# Changes to a minibinder against an Arc-like DNA binding protein

The target was an Arc-like DNA binding domain-containing protein from Sulfurimonas sp.

Target sequence: MNRKKIIATVKSQEEEKVPFSLKLPASLKEDIQSLAEKESVSMNSLIVVTLQSLINDDCGNELNKTKSFLVDYRDYLYHQLTGFYPTDPDEAIMKDTMKSKINALNSLLEDDK

Starting binder: SEELKEKLIELNDELIDITYEEAKEREELREAAEASGEAEDEEEKAEKIERYKEKNTTVDAYLERAKEIFAEAEAEN

Structure prediction before any mutation:
């Protein structure tokens, strides 16, 4: 989820900040404020990271996002396999299919270990 | 390159849809098995398995496309 990635980036932030004045629509300010309180981060950090994402919208950034999603999908398949006990040949095909996807994901992510 | 970035964005959007549909089809198969035990409509169960296999083929095509796009992105530096 885009929101979780933004929050993680905010918590790892190190760069020095300078003053800047910004006027926001009231509903947007309330929404950002609510999210900041929910995730225990500042509004300023949320805005800064969001703007940095817009400015740094390049191929490397998108590649990393897609790889992160694929890692999550691979973990999901592993979890499904752990609880899956096929009772007939058709369900065994489903299990083999999930194993095949995990192997393809490992190759795509270049994770040999 | 702007074209490659656009391809990556589309790839990410497709992944979300594909994984949602795969999870939905798998959950429906589980619910059918639980509702009837194991002796409910065998034709219905077979139909749901075929839909799951079709969705799996879509995931295969996505992963093949992703492999090509990833290689292209790495080559650009």

All structures and effects on binding described here were computed, not measured.

## 1. Positions 11 and 74

The starting binder, the first reference, received two changes: leucine 11 to valine and glutamate 74 to aspartate. In the first helix, Leu11 had rested on target Thr66; in the second, Glu74 had formed a salt bridge with target Lys67. Computed binding went down, and the complex could not be modelled reliably. Both replacements are shorter and may have fallen short of their partners, but neither was tested alone.

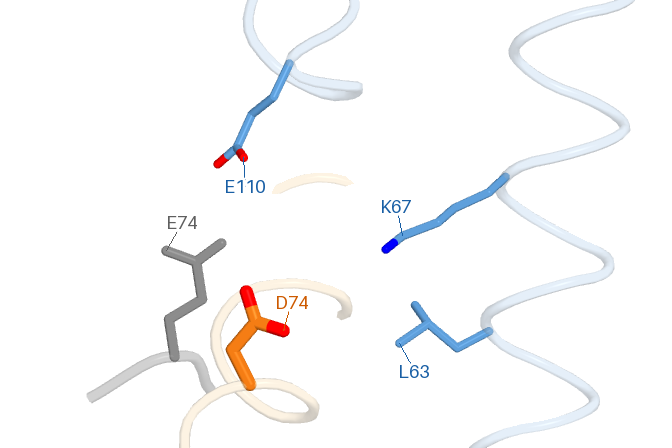
Glutamate 74 to aspartate near target Leu63 and Lys67, with the old side chain gray, the new one orange and target residues blue. The close-ups each come from a single predicted structure, whose polar contacts are dashed; the text follows the consensus of the predictions, so the two can differ.

## 2. Positions 60 and 70

This design changed aspartate 60 to tyrosine and phenylalanine 70 to serine. Asp60 had paired with target Lys101, while Phe70 had nestled among target Leu63, Thr66, Lys67, Leu70 and Leu108. Together they were predicted to impair binding, leaving the binder's placement uncertain. Losing either the charge pair or the large hydrophobic ring could have been responsible.

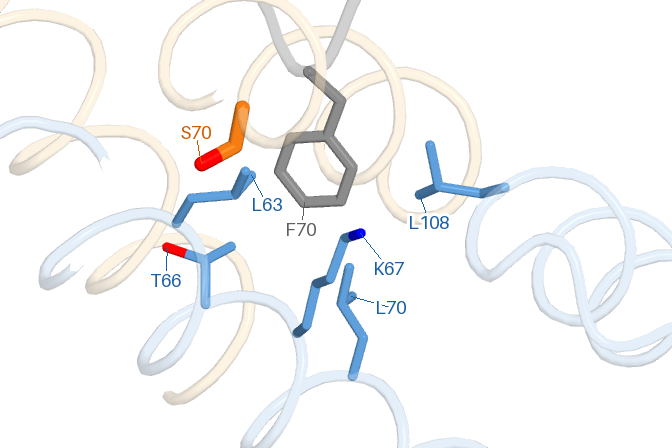
Phenylalanine 70 to serine, overlaid on the reference pose, among target Leu63, Thr66, Lys67, Leu70 and Leu108.

## 3. Positions 22 and 74

Next came glutamate 22 to serine and glutamate 74 to lysine. Glu22 had only grazed target Tyr73 and Tyr76, whereas Glu74 had its salt bridge to target Lys67. Computed binding fell, with no dependable arrangement of the chains. Repulsion between the lysines is plausible, although the serine may have contributed.

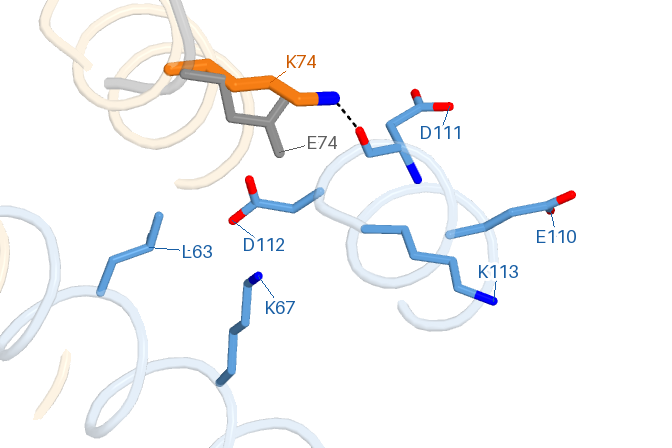
Glutamate 74 to lysine near target Leu63, Lys67 and Glu110.

## 4. Position 56

The change was asparagine 56 to proline, in the second helix, where Asn56 had touched target Thr97 and hydrogen-bonded to target Lys101. It was predicted to impair binding, and no trustworthy complex emerged. Proline lacks a backbone amide hydrogen and probably disturbed the helix.

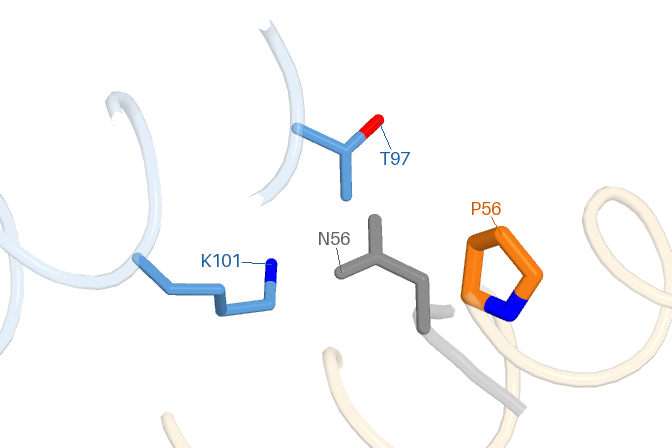
Asparagine 56 to proline, overlaid on the reference pose, beside target Thr97 and Lys101.

## 5. Position 33

In the first helix, alanine 33 to isoleucine replaced a residue with no consistent target contact. Computed binding went up sharply, and this design became the reference. Ile33 lay against target Asp90 and Glu91; elsewhere, binder Leu15 reached target Thr66 and binder Ala66 met target Leu108. The larger side chain probably filled unused space, since even acidic residues offer aliphatic carbons to pack against.

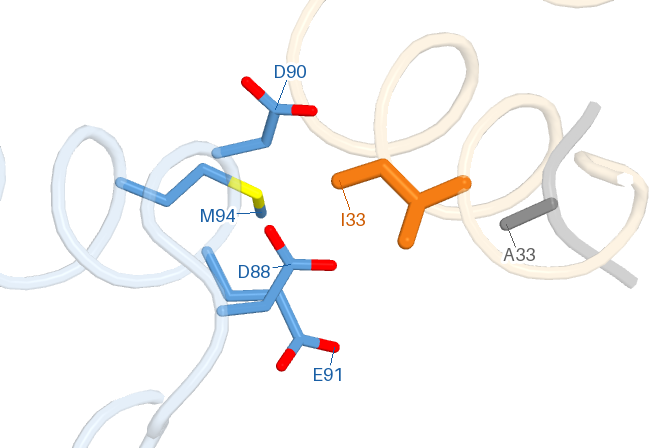
Alanine 33 to isoleucine, with the old binder overlaid on the new pose, near target Asp88, Asp90, Glu91 and Met94.

## 6. Position 70

Phenylalanine 70 to histidine altered the ring seated among target Leu63, Thr66, Lys67, Leu70 and Leu108. Computed binding went down. His70 kept only Leu63 and Lys67, suggesting that a smaller, more polar ring filled this largely hydrophobic site poorly.

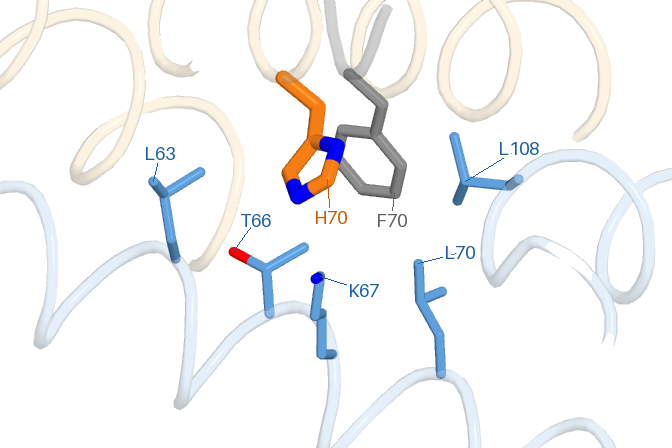
Phenylalanine 70 to histidine among target Leu63, Thr66, Lys67, Leu70 and Leu108.

## 7. Position 73

Near the binder's C-terminus, alanine 73 to leucine enlarged a residue that had just brushed target Leu63. Computed binding held about level, so the reference stayed. Leu73 packed against target Cys59 and Leu63, and binder Asn12 gained hydrogen bonds to target Thr66 and the Glu62 backbone. Binder Phe70, however, lost target Leu70, which may have offset these gains.

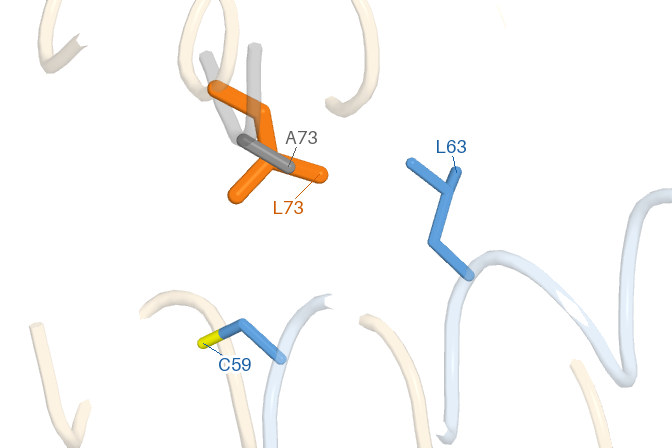
Alanine 73 to leucine, with the old binder overlaid on the new pose, beside target Cys59 and Leu63.

## 8. Position 66

Alanine 66 to glycine removed the methyl group that had leaned on target Leu108. This was predicted to impair binding. Gly66 scarcely reached Leu108, and binder Leu15 lost target Thr66. Reduced packing and glycine's low helix propensity may each have carried a cost.

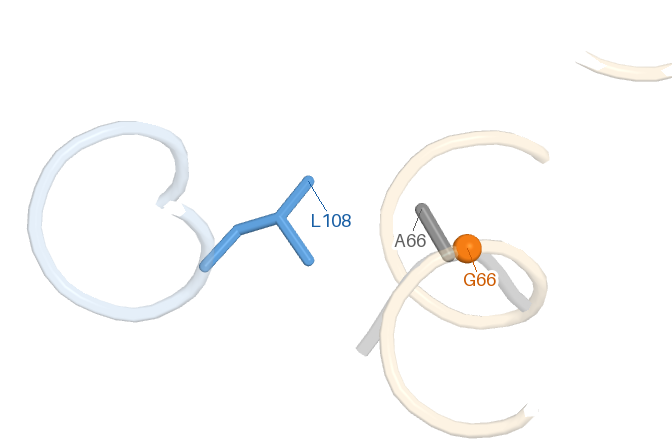
Alanine 66 to glycine opposite target Leu108.

## 9. Position 52

Tyrosine 52 to arginine replaced a second-helix ring that had covered target Met94 and Thr97. Computed binding dropped steeply, and the model could not place the binder with confidence. A flexible, charged side chain was probably a poor substitute for an aromatic face against methionine.

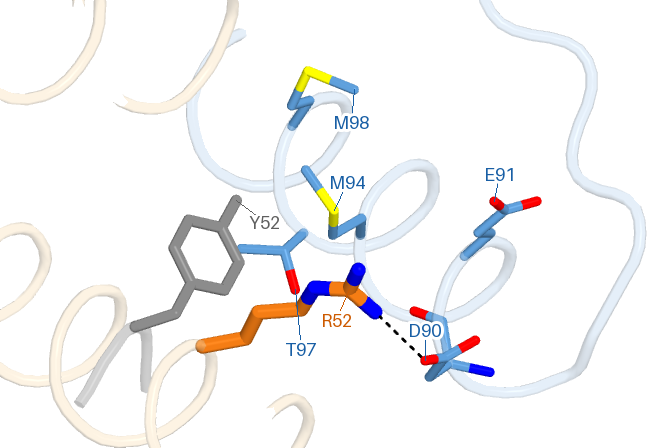
Tyrosine 52 to arginine near target Met94, Thr97 and Met98.

## 10. Position 70

Phenylalanine 70 to tyrosine added a hydroxyl to the ring surrounded by target Leu63, Thr66, Lys67, Leu70 and Leu108. The change was predicted to impair binding. Tyr70 kept all those neighbours, so its own contacts did not explain the decline. Binder Ile16 and Thr19 lost target Phe69, hinting that accommodating the hydroxyl shifted the first helix.

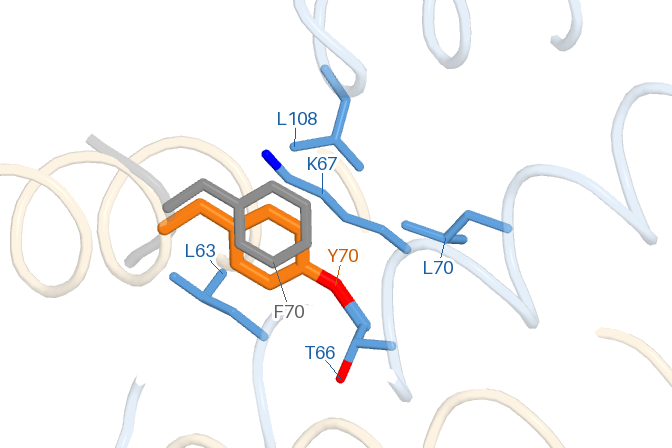
Tyrosine replacing phenylalanine 70 among target Leu63, Thr66, Lys67, Leu70 and Leu108.

## 11. Position 12

Asparagine 12 to arginine lengthened a first-helix residue that had hydrogen-bonded to target Glu62 and touched target Lys65. Computed binding went up, making this design the reference, with Ile33 retained.

Arg12 formed a salt bridge with Glu62, hydrogen-bonded to that residue's backbone and to target Thr66, and lay along Lys65 and Thr66. Binder Lys5 also reached Glu62. Arginine's charge and reach probably mattered, since similar hydrogen bonds from Asn12 in design 7 had come with no net gain.

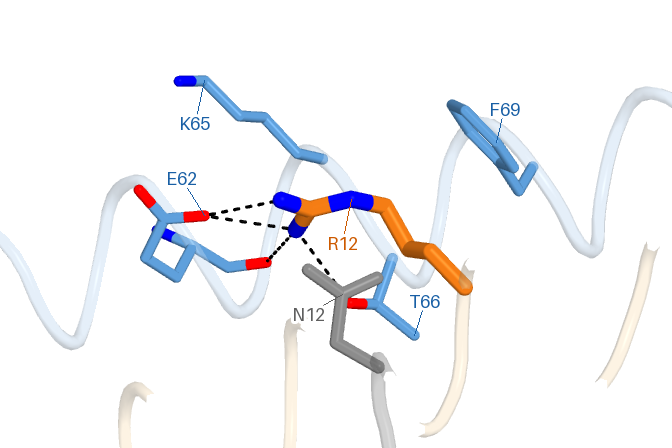
Asparagine 12 to arginine beside target Glu62, Lys65, Thr66 and Phe69.

## 12. Positions 45 and 66

This design combined lysine 45 to arginine with alanine 66 to glycine. Lys45 had formed a salt bridge with target Asp90, and Ala66 had touched target Leu108. Computed binding was essentially unchanged, and neither change was kept.

Arg45 bridged to both Asp88 and Asp90 of the target. Gly66 again hardly reached Leu108, though binder Leu63 now packed there. Arginine may have compensated for the glycine, but the reference had changed since design 8, leaving that uncertain.

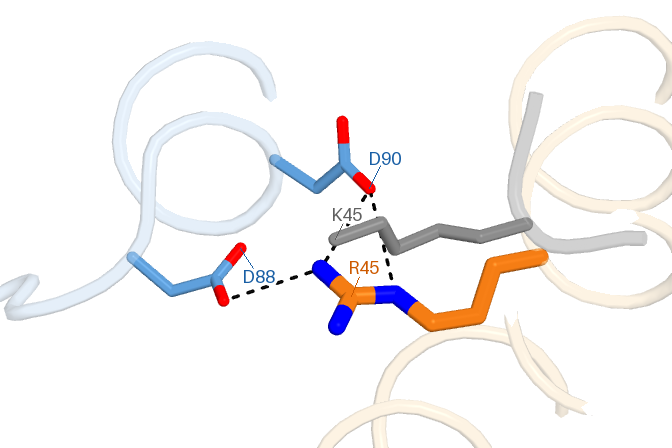
Lysine 45 to arginine facing target Asp88 and Asp90.

## 13. Position 29

With leucine 29 to tyrosine, an aromatic ring replaced a first-helix side chain that had rested on target Met94. Computed binding went down. Tyr29 kept Met94 and added target Asp90, so the contacts offered no clear explanation; the ring may simply have fitted less comfortably.

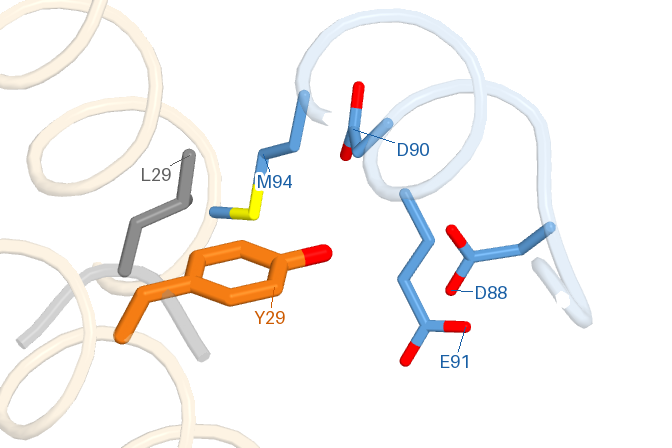
Leucine 29 to tyrosine near target Asp90 and Met94.

## 14. Position 12

Arginine 12 to leucine replaced the residue that had engaged target Glu62, Lys65 and Thr66. This was predicted to impair binding severely, and no convincing complex was obtained. Unlike arginine or asparagine, leucine has no side-chain hydrogen-bond donor, which probably left it ill suited to this polar patch.

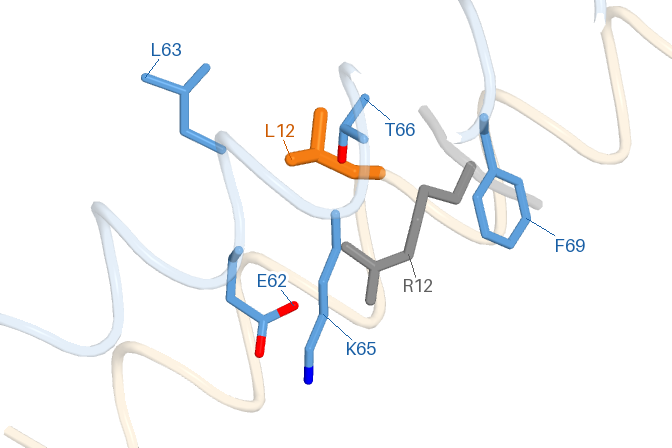
Arginine 12 to leucine, overlaid on the reference pose, near target Glu62, Lys65 and Thr66.

## 15. Position 52

Tyrosine 52 to phenylalanine removed the hydroxyl from the ring lying on target Met94 and Thr97. Computed binding barely moved, and the reference stood. Phe52 kept both contacts, while target Lys101 switched its salt bridge from binder Asp60 to binder Glu22. Taken with design 9, this suggested that the ring mattered and the hydroxyl was dispensable.

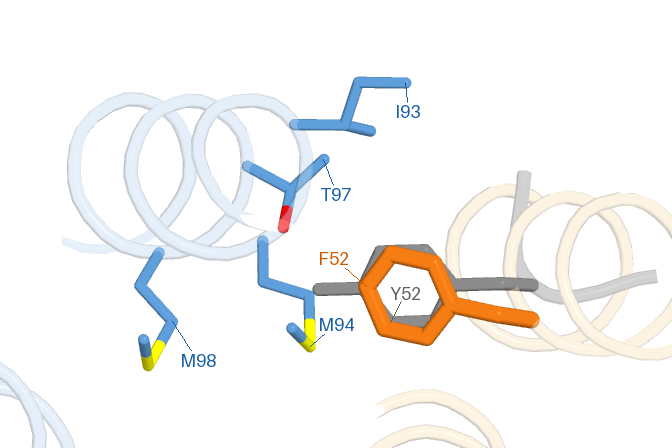
Tyrosine 52 to phenylalanine against target Met94 and Thr97.

## 16. Positions 30 and 56

The changes were arginine 30 to leucine and asparagine 56 to histidine. Arg30 had only skimmed target Gln80, Phe84 and Met94; Asn56 had touched target Thr97 and hydrogen-bonded to target Lys101. The pair was predicted to improve binding, and both were kept.

Leu30 settled onto Met94, and His56 packed against Thr97 and Lys101 without the earlier hydrogen bond. Binder Arg26 traded target Tyr76 and Met98 for a hydrogen bond to Gln80, and binder Lys45 gained a salt bridge to target Asp88. Closer packing may have helped, but neither change could be credited alone.

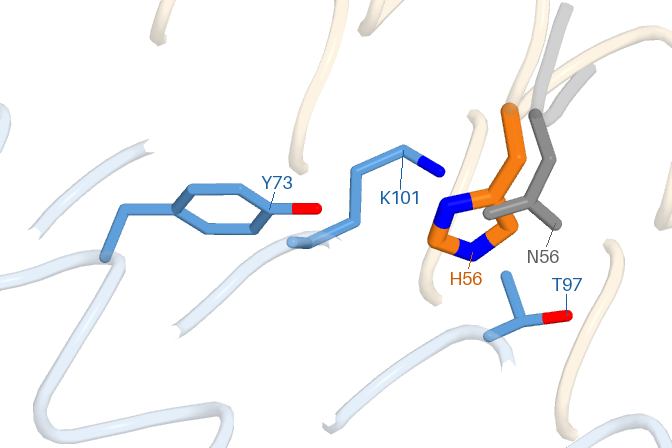
Asparagine 56 to histidine near target Tyr73, Thr97 and Lys101.

## The final design and the target's preferences

Design 16 was the best overall, carrying Arg12, Leu30, Ile33 and His56. Its computed binding was far above the starting binder's, and its interface was modelled with confidence.

Final binder: SEELKEKLIELRDELIDITYEEAKEREELLEAIEASGEAEDEEEKAEKIERYKEKHTTVDAYLERAKEIFAEAEAEN

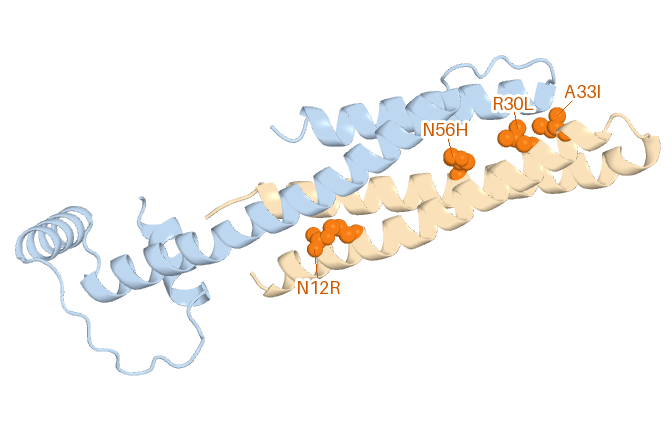
The final complex, with the target pale blue, the binder pale orange and side chains that differ from the start as orange spheres.

The predictions favored hydrophobic cover over two regions of the target. Around target Leu63, Leu70 and Leu108, binder position 70 did best as phenylalanine, with alanine preferred to glycine at 66. Target Met94 suited tyrosine or phenylalanine at binder position 52 and leucine at 29. Isoleucine at 33, against target Asp90 and Glu91, gave the largest predicted single gain, while Leu30 and His56 were supported only as a pair.

Among polar contacts, the predictions favored arginine at binder position 12, facing target Glu62 and Thr66. The final model also paired binder Lys45 with target Asp88 and Asp90, binder Asp60 with target Lys101, and binder Glu74 with target Lys67, though none of these binder residues was changed alone.

The predictions argued against leucine at binder position 12, arginine at 52, proline at 56, tyrosine at 29 and more polar rings at 70. Added bulk was favored where it appeared to fill empty space, but extra contacts alone did not ensure better computed binding.